# Fitting a nanobody to a polyphosphate phosphotransferase

A tryptophan, with its broad double ring, marks the site on this target, the ADP/GDP-polyphosphate phosphotransferase from Saprospirales. The binder is a nanobody, and residues are numbered sequentially along each chain rather than by an antibody scheme. All structures and binding changes here are computed, not measured.

Target sequence: MDNKFSDKELSLLSSSRGIEYLLMSSKPNFREVADQLIYEKQLIKLQAELIKAQNWVVEQEERVIVIVEGREFAGKGHAVRAFTDHLNPRSMRVVALQKPTPKERGQWYFKRYVQQLPERGEIAFFDRSWYNRAIVEPVNGFCTPDEYNRFMNEVNHFEEMLIGDGIRLLKFYLSISRDEQKRRIEAVRKNALRRWELTPVDLAALKLWDEYTRYKKAMFQRTNGKINPWIKIKADDMRQAHLTGIRRILKALPYK

Starting nanobody: ELQLVESGGGLVQAGGSLTVSCAASGFTLSRFTMGWSRQAPGKERELVAMIKDDGSTKYADTVEGRFTISRDNAKNTLYLQMNSLKPEDTAMYYCVANFDPYGYGGFYDTLYWGQGTQVTVSG

The two are predicted to dock like this:
């Protein structure tokens, strides 16, 4: 091993957690294990701060929405898990709606999202959101052009009503490169356990990259306002995306 | 060192039942998505059952209703209960684990395979 390690890194590698990681491979990558251990230490520290922020939300009877959006394979679900792993589930919810049922297709588009809005003292984390109609639905033909146009004309008014009522709205967009999406798709296809989770939308995502980009640009252009901004996070490095996302949540909530 | 060791294979009559098991050493199974794959002579390896870290399960169409995957976290052991066995179930059965620190099939995932246990269904 020719890489130099700091005293802190050597201490982490020799810890019980470090030894556990090193024993997972017959040819361990000491640099990768050290980087993972540093990440985990940073993550748990930020997650401890999120617990304090949740307590503040409960005590002040705040209502908070955290939306996580991004391309297929951007890591939306994994980011939500990183945000929520240590939170009290009685004062938060994770909203991850499936595609609408035929009954839901006949309702006002926002109804199923309105039903998931936070109560006083609650944080609602949305793994995907009403922004499905901004990108994935029109790209894949799941809505009509008229439905898309109506959504795009109305979404700012919808969010302004929520914010005006005192709801704190955070909109995260996890941005990955085309090369990173390709690498993640290929890794999942090659994984004997994970390829069972691939959907037709997942499989089409890479070849539809330019169409997704066109709708993404339109979404940002029309919905990234002063009152309801997007928080764009580079997510080619998922570890850094999680840490950045938590820091931005903590910055937005005056819990100290 | 991480090891997965299968056992419980053998010869069984068509219509019979058999349980194969996979003992893990060097890591905690509850942190991983686990599965059973099989390989018949001259065929590609195919996944037949999966259990996620949250306990949810999935099965190949060819075994659904007949096979049950389960995990005993106290014994650090994965099981496959195989009922109503058919000659076409004859294969080498492999335990497989996926370590995914991101819970999403990230780029540092490693599949850990056992050596396999032979199941032969006669008649």
């Amino acid at each position: 091993m020719d890489n130099k390690f700091s005293d802190k890194e050597l201490s982490l590698l020799s810890s019980s957690r470090g030894i556990e990681y090193l024993l997972m491979s017959s040819k361990p990558n000491f640099r990768e294990v050290a980087d993972q251990l540093i990440y985990e230490k940073q993550l748990i520290k930020l997650q401890a701060e999120l617990i304090k922020a949740q307590n503040w939300v409960v005590e002040q009877e705040e209502r908070v929405i955290v939306i996580v959006e991004g391309r297929e394979f951007a890591g939306k679900g994994h980011a939500v898990r990183a945000f929520t792993d240590h939170l009290n589930p009685r004062s938060m919810r994770v909203v991850a709606l499936q595609k609408p049922t035929p009954k839901e297709r006949g309702q006002w588009y926002f109804k199923r999202y309105v039903q998931q809005l936070p109560e006083r003292g609650e944080i609602a984390f949305f793994d995907r959101s009403w922004y499905n109609r901004a990108i994935v639905e029109p790209v894949n033909g799941f809505c009509t052009p008229d439905e898309y146009n109506r959504f795009m004309n109305e979404v700012n008014h919808f969010e302004e009503m929520l914010i005006g009522d005192g709801i704190r709205l955070l909109k995260f967009y996890l941005s990955i490169s085309r090369d990173e999406q390709k690498r993640r798709i290929e890794a999942v296809r090659k994984n004997a356990l994970r390829r069972w989770e691939l959907t037709p939308v997942d499989l089409a995502a890479l070849k539809l990259w330019d169409e997704y980009t066109r709708y993404k640009k339109a979404m940002f252009q029309r919905t990234n306002g002063k009152i309801n901004p997007w928080i764009k996070i580079k997510a080619d490095d998922m570890r850094q995306a999680h840490l950045t996302g938590i820091r931005r949540i903590l910055k937005a909530l005056p819990y100290k | 060192e991480l090891q997965l060791v299968e056992s419980g294979g053998g010869l069984v009559q068509a219509g019979g039942s058999l349980t194969v098991s996979c003992a893990a050493s060097g890591f905690t199974l509850s942190r991983f998505t686990m599965g059973w794959s099989r390989q018949a002579p001259g065929k590609e390896r195919e996944l037949v059952a999966m259990i996620k870290d949250d306990g949810s399960t999935k099965y190949a169409d060819t075994v659904e209703g007949r096979f049950t995957i389960s995990r005993d976290n106290a014994k650090n052991t994965l099981y496959l209960q195989m009922n109503s066995l058919k000659p076409e179930d004859t294969a080498m059965y492999y335990c497989v684990a996926n370590f995914d620190p991101y819970g999403y099939g990230g780029f540092y995932d490693t599949l850990y395979w056992g050596q396999g246990t032979q199941v032969t269904v006669s008649g």

That tryptophan, Trp196, forms a hydrophobic patch with target Leu193, which the nanobody covers with framework Leu47 and CDR2 Met50. The long CDR3 loop reaches target Met24, Arg184 and Asn191. Each mutant is compared with its parent, the best design so far.

## Tyr102→Phe

Is binding lost with Tyr102→Phe?

Result: No, predicted binding is preserved, and the parent stays.

In CDR3, Tyr102 only grazes target Gln36 and Arg239. Without the hydroxyl, the ring lies against target Tyr21, Glu32, Val33 and Gln36, but the extra contact brings no clear advantage.

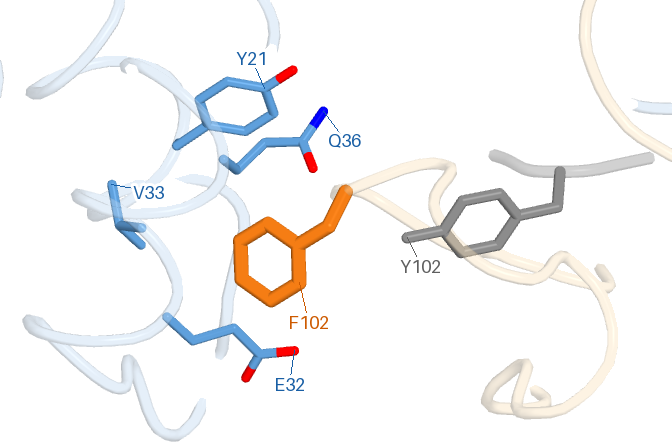
Tyr102→Phe, with the parent overlaid on the new pose, shows the old side chain in gray, the new in orange, and target Tyr21, Glu32, Val33 and Gln36 in blue. Each close-up shows one of several predicted models, with close polar atoms joined by dashes; some don't hold up in repeat predictions, and the text doesn't count them.

## Gly35→Tyr

Does the nanobody attach better after Gly35→Tyr?

Result: No, it is predicted to attach far less well.

Gly35 in CDR1 sits just within reach of target Leu193. The mutant has no reliable pose, so its contacts are unknown. Glycine has no side chain, and a ring probably needs more room than this spot offers.

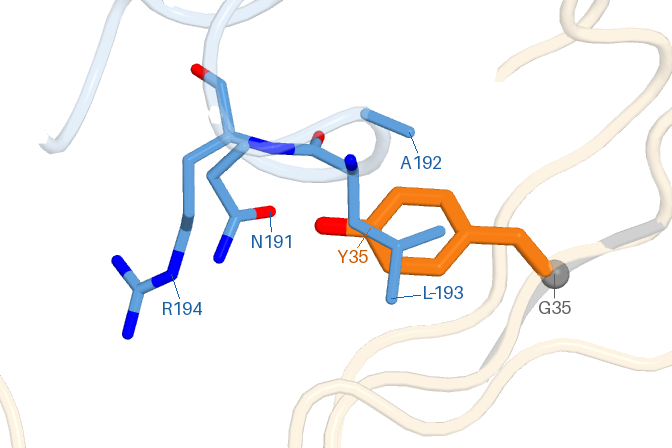
Gly35→Tyr is overlaid on the parent's pose beside target Asn191, Ala192, Leu193 and Arg194.

## Leu111→Asn

Does the Leu111→Asn mutant gain or lose affinity?

Result: It gains predicted affinity and becomes the parent.

Leu111 in CDR3 rests against target Asn191, Ala192 and Leu193. Asparagine, similar in size but polar, hydrogen-bonds to Asn191 instead. The pose shifts: binder Asn98 switches its hydrogen bond from target Asn191 to Arg194, the backbone of binder Tyr104 bonds to target Arg183, and binder Phe107 leaves target Arg184. Pairing amide with amide plausibly helps, though the rearrangement may also contribute.

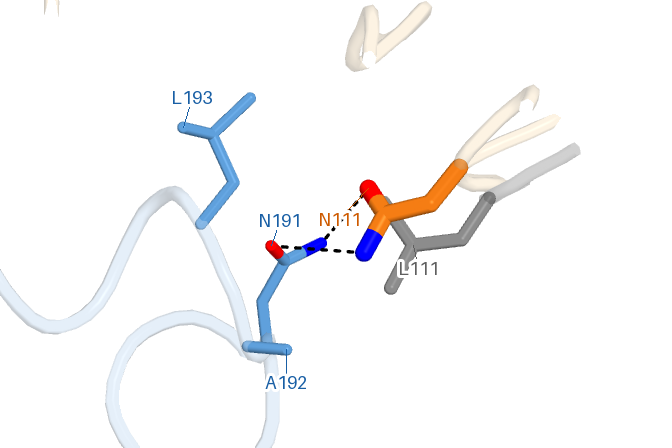
Leu111→Asn is shown with target Asn191, Ala192 and Leu193.

## Asn98→Asp

Is binding lost with Asn98→Asp?

Result: No, modelled binding improves, and Asp98 joins Asn111 in the parent.

Asn98 in CDR3 already touches and hydrogen-bonds to target Arg194. Aspartate keeps the shape and adds a negative charge, forming a salt bridge with that arginine, a hydrogen bond to target Asn191 and contact with target Leu193. Charge pairing is the likely benefit. Elsewhere, binder Arg31 gains a salt bridge to target Glu20.

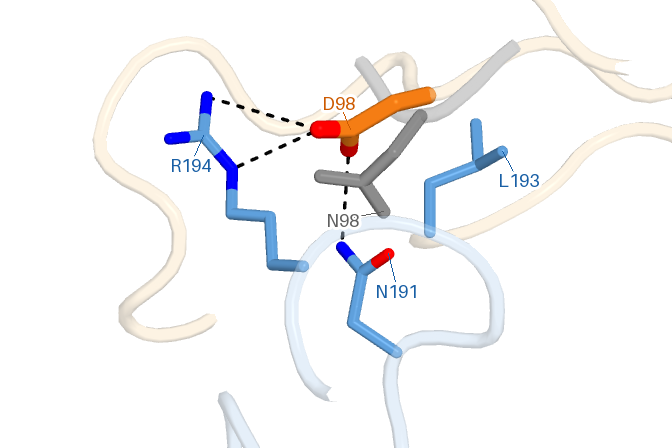
Asn98→Asp is shown with target Asn191, Leu193 and Arg194.

## Phe99→Val

Does Phe99→Val make the nanobody attach better?

Result: No, it is expected to attach less well.

The ring of Phe99 in CDR3 leans on target Met24, a favorable pairing of aromatic and sulfur-bearing side chains. Valine hardly reaches the methionine, and CDR3 loses hydrogen bonds to target Ser25 and Ser26. Being hydrophobic is apparently not enough.

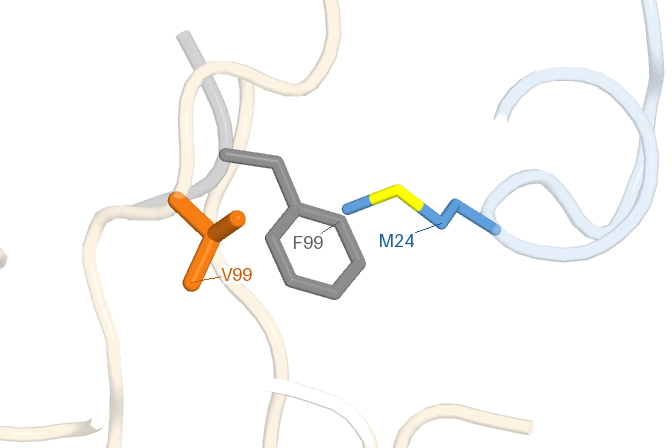
Phe99→Val appears beside target Met24.

## Gly35→Trp

Does affinity rise or fall with Gly35→Trp?

Result: Predicted affinity falls sharply.

The largest side chain replaces the CDR1 glycine that skims target Leu193, and again no dependable pose emerges. Crowding would explain both the tyrosine and the tryptophan results, although small replacements are untested.

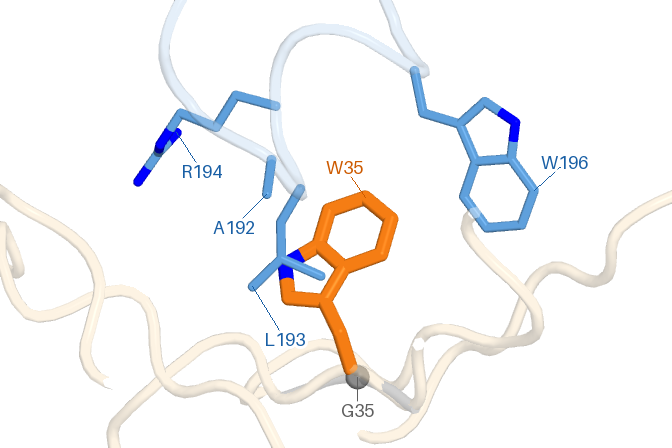
Gly35→Trp is overlaid on the parent's pose near target Ala192, Leu193, Arg194 and Trp196.

## Asn111→Phe

Is binding lost with Asn111→Phe?

Result: Yes, computed binding declines steeply.

In the current parent, Asn111 hydrogen-bonds to target Asn191 and the backbone of Ala192. Phenylalanine touches target Asn191 and Leu193 but cannot supply those bonds. Neighboring binder Thr110 also loses contact with Asn191, suggesting that the ring disturbs the local fit.

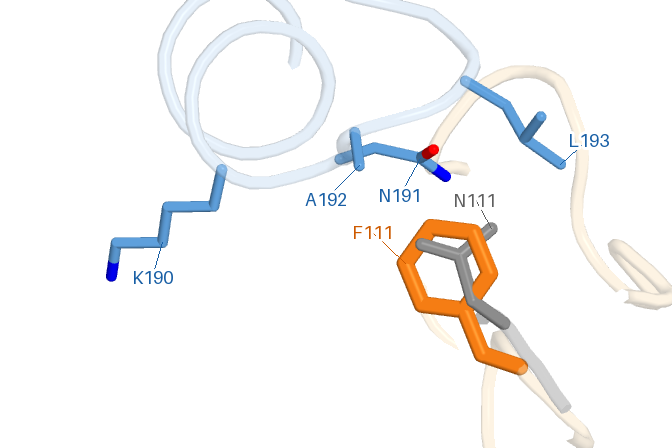
Asn111→Phe is shown with target Lys190, Asn191, Ala192 and Leu193.

## Phe99→Ser

Does the nanobody hold on better after Phe99→Ser?

Result: No, its predicted hold is much weaker.

Small, polar serine gives up target Met24 and finds no lasting partner. The pose moves, separating binder Asp98 from target Leu193, binder Tyr102 from target His78, and binder Phe107 from target Tyr21. The Phe99 ring may therefore help position much of CDR3.

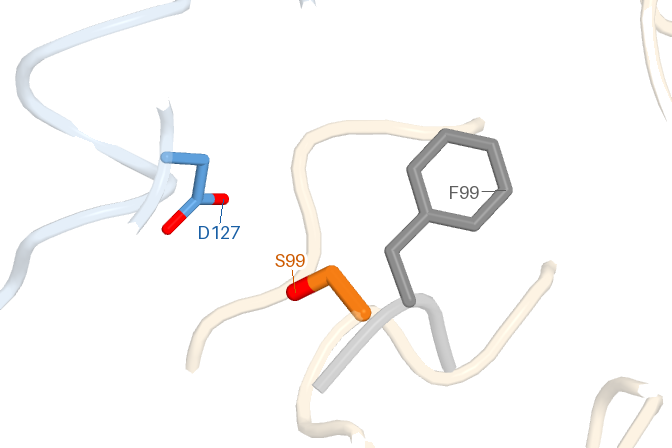
Phe99→Ser appears with target Asp127, with the parent overlaid on the new pose.

## Phe99→Asp

Does the Phe99→Asp mutant gain or lose affinity?

Result: It loses predicted affinity.

Aspartate only brushes target Met24, and binder Asp98 again loses contact with target Leu193. A carboxylate suits position 98, which faces an arginine, but seems a poor partner for the nonpolar methionine that position 99 faces.

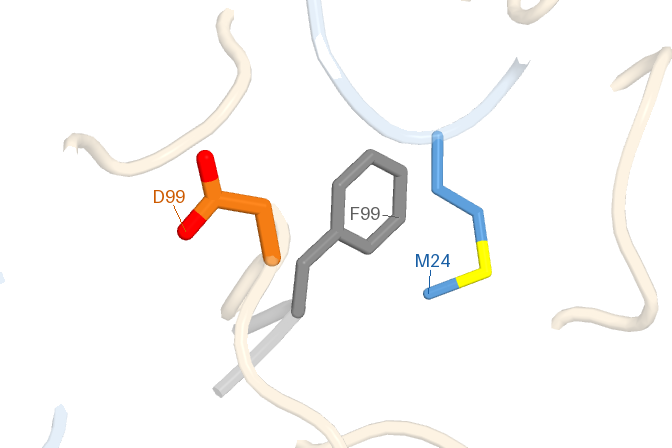
Phe99→Asp appears beside target Met24.

## Phe99→Arg

Is binding lost with Phe99→Arg?

Result: Yes, modelled binding declines.

Arginine is long enough to keep the contact with target Met24, and binder Tyr102 picks up target Arg239. The contacts do not explain the decline; perhaps a flexible, charged chain is a poor substitute for a rigid ring.

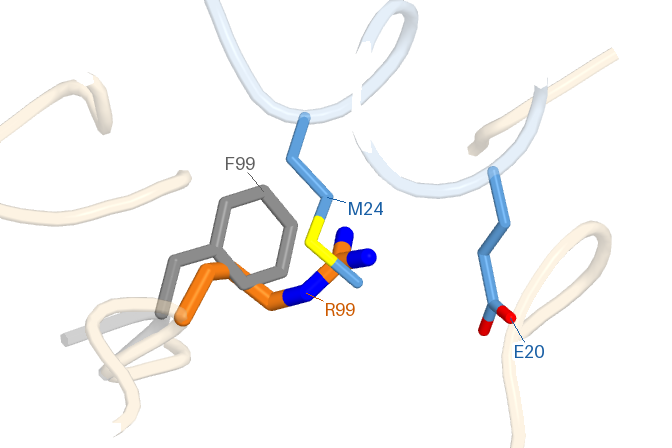
Phe99→Arg is shown with target Glu20 and Met24.

## Asn111→Ile

Does the nanobody attach better with Asn111→Ile?

Result: No, it is predicted to attach less well.

Isoleucine sits against target Asn191 and Ala192 without asparagine's hydrogen bonds. Binder Phe27 gains contact with target Glu20 and Met24, while binder Arg31 loses its salt bridge. As with leucine, nonpolar contact at position 111 seems worth less than a polar match.

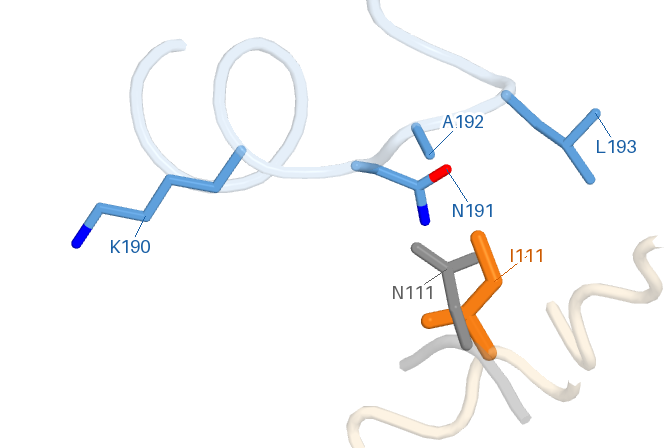
Asn111→Ile is shown with target Lys190, Asn191, Ala192 and Leu193.

## Arg31→Lys

Does Arg31→Lys raise or lower affinity?

Result: Neither; predicted affinity is about the same, so the parent keeps arginine.

Arg31 in CDR1 forms a salt bridge with target Glu20 but also lies near the positive charge of target Arg17. Lysine makes no persistent contact. Losing an attraction and a repulsion together may roughly cancel out.

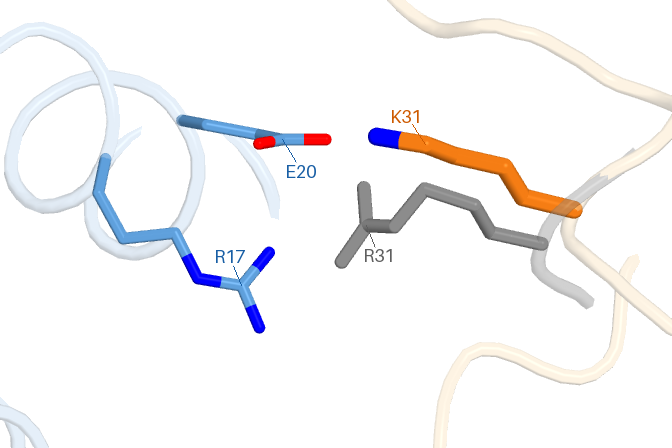
Arg31→Lys appears with target Arg17 and Glu20.

## Tyr108→Val

Is binding lost with Tyr108→Val?

Result: No, computed binding improves, and Val108 is carried forward with Asp98 and Asn111.

Tyr108 in CDR3 contacts target Tyr21 and Met24. Valine keeps only Met24, and the backbone of binder Phe107 loses its hydrogen bond to target Ser25. These losses do not account for a gain, though a compact hydrophobic side chain may fit more easily beside the methionine.

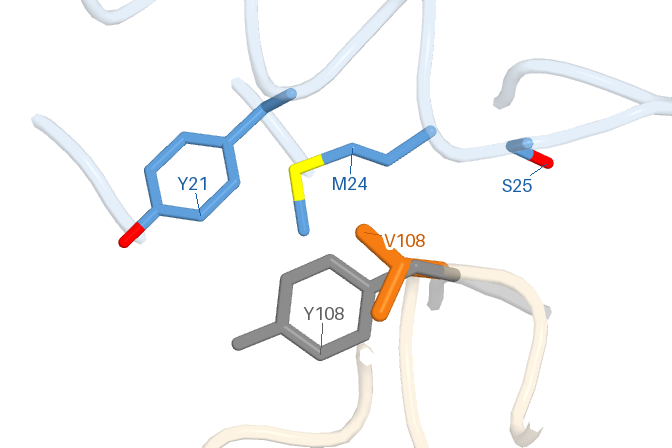
Tyr108→Val is shown with target Tyr21, Met24 and Ser25.

## Phe107→Tyr

Does the nanobody attach better after Phe107→Tyr?

Result: No, it is expected to attach less well.

Either ring at this CDR3 position nestles against target Tyr21, Glu32, Val33 and Gln36. The losses lie elsewhere: binder Tyr102 leaves target Met238, and binder Tyr104 leaves target Phe73 and His78. The added hydroxyl may nudge the loop out of place.

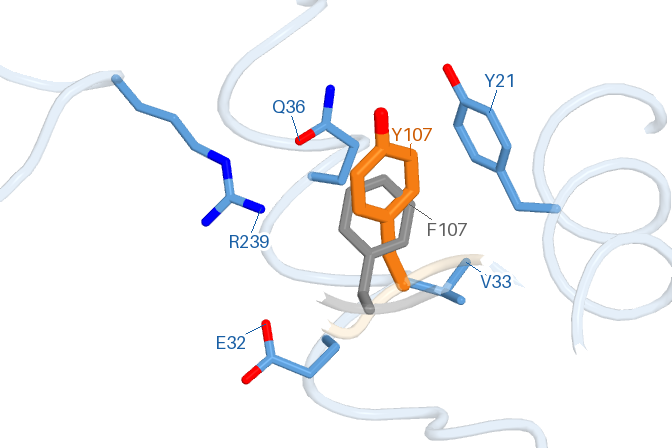
Phe107→Tyr appears among target Tyr21, Glu32, Val33, Gln36 and Arg239.

## Phe27→Tyr

Does the Phe27→Tyr mutant gain or lose affinity?

Result: It loses modelled affinity.

At this CDR1 position, both residues make only glancing contact with target Glu20, which leaves the decline unexplained locally. The effect may be indirect, since binder Leu2 parts from target Met24, and backbone hydrogen bonds from binder Pro101 and Asp109 to target Arg194 and Met24, respectively, disappear.

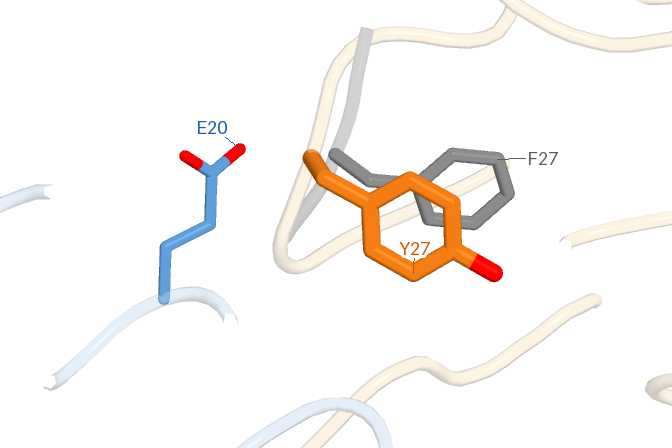
Phe27→Tyr appears beside target Glu20.

## Phe99→Arg in the Val108 parent

Is binding lost with Phe99→Arg now that the parent carries Val108?

Result: Yes, predicted binding declines, this time by a large margin.

Arginine again keeps phenylalanine's contact with target Met24, and binder Tyr102 again reaches target Arg239. Now, however, binder Pro101 loses its backbone hydrogen bond to target Arg194, and binder Asp109 no longer rests on target Ser26. This fits the idea that the ring supports the surrounding loop.

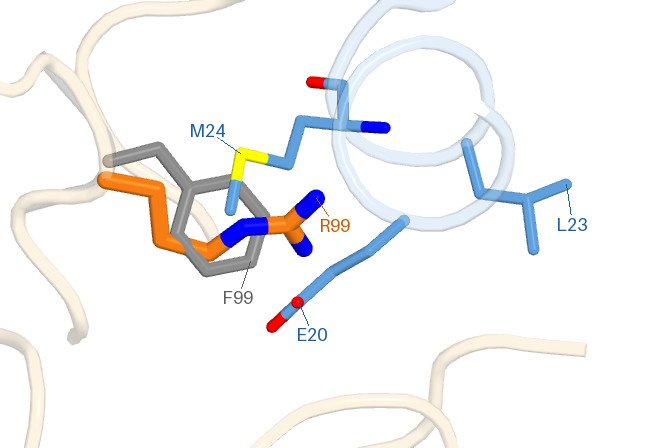
Phe99→Arg is shown with target Glu20, Leu23 and Met24.

## Asn111→Tyr

Does Asn111→Tyr make the nanobody attach better?

Result: No, it is predicted to attach far less well.

Tyrosine keeps a hydrogen bond to target Asn191 but misses the backbone of Ala192. Target Arg194 also loses its packing with binder Asp98 and its bond to the backbone of binder Pro101. Position 111 appears to need small size as well as polarity.

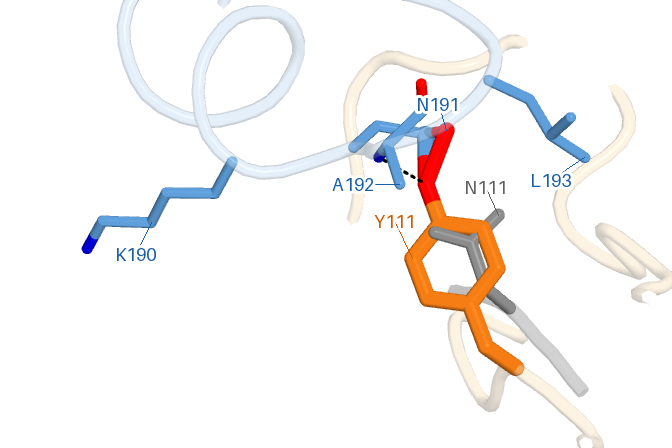
Asn111→Tyr is shown with target Lys190, Asn191, Ala192 and Leu193.

## Asn98→Asp/Tyr108→Val/Leu111→Asn

The best design carries these three CDR3 substitutions. Its predicted binding is far better than that of the starting nanobody, and its interface is modelled with confidence.

Final sequence: ELQLVESGGGLVQAGGSLTVSCAASGFTLSRFTMGWSRQAPGKERELVAMIKDDGSTKYADTVEGRFTISRDNAKNTLYLQMNSLKPEDTAMYYCVADFDPYGYGGFVDTNYWGQGTQVTVSG

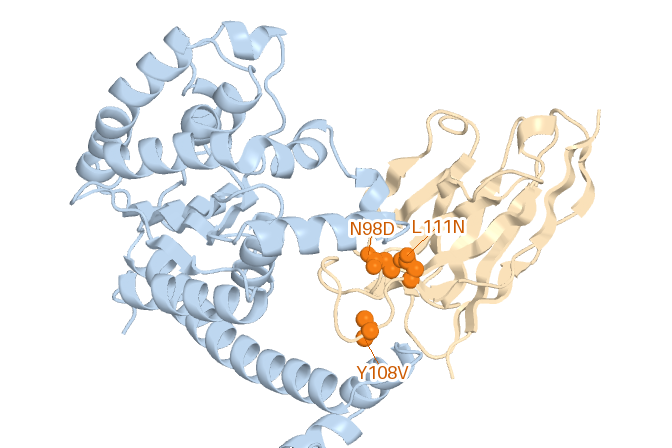
The final complex shows the target in pale blue and the nanobody in pale orange, with Asn98→Asp/Tyr108→Val/Leu111→Asn as orange spheres.

## What this target wants from a binder

The predictions favor compact polar partners around target Asn191 and Arg194. Aspartate at binder position 98 pairs with the arginine's charge, while asparagine at 111 bonds to target Asn191 and the Ala192 backbone. Around target Met24 they favor nonpolar side chains of particular sizes: phenylalanine at binder position 99, which outperforms every replacement tried, and the smaller valine at 108. Phenylalanine is also preferred to tyrosine at binder positions 27 and 107.

The modelled interface further rests on binder Leu47 and Met50 covering target Leu193 and Trp196, binder Lys52 pairing with target Glu197, and binder Tyr104 lying against target Phe73 and His78, although no mutant tests those positions. Binder positions 31 and 102 each tolerate a conservative substitution.

The predictions argue against large rings at binder positions 35 and 111, hydrophobic replacements for Asn111, and small or charged replacements for Phe99. They also favor keeping the rest of CDR3 seated, because a substitution can retain its own contacts while its neighbors lose theirs.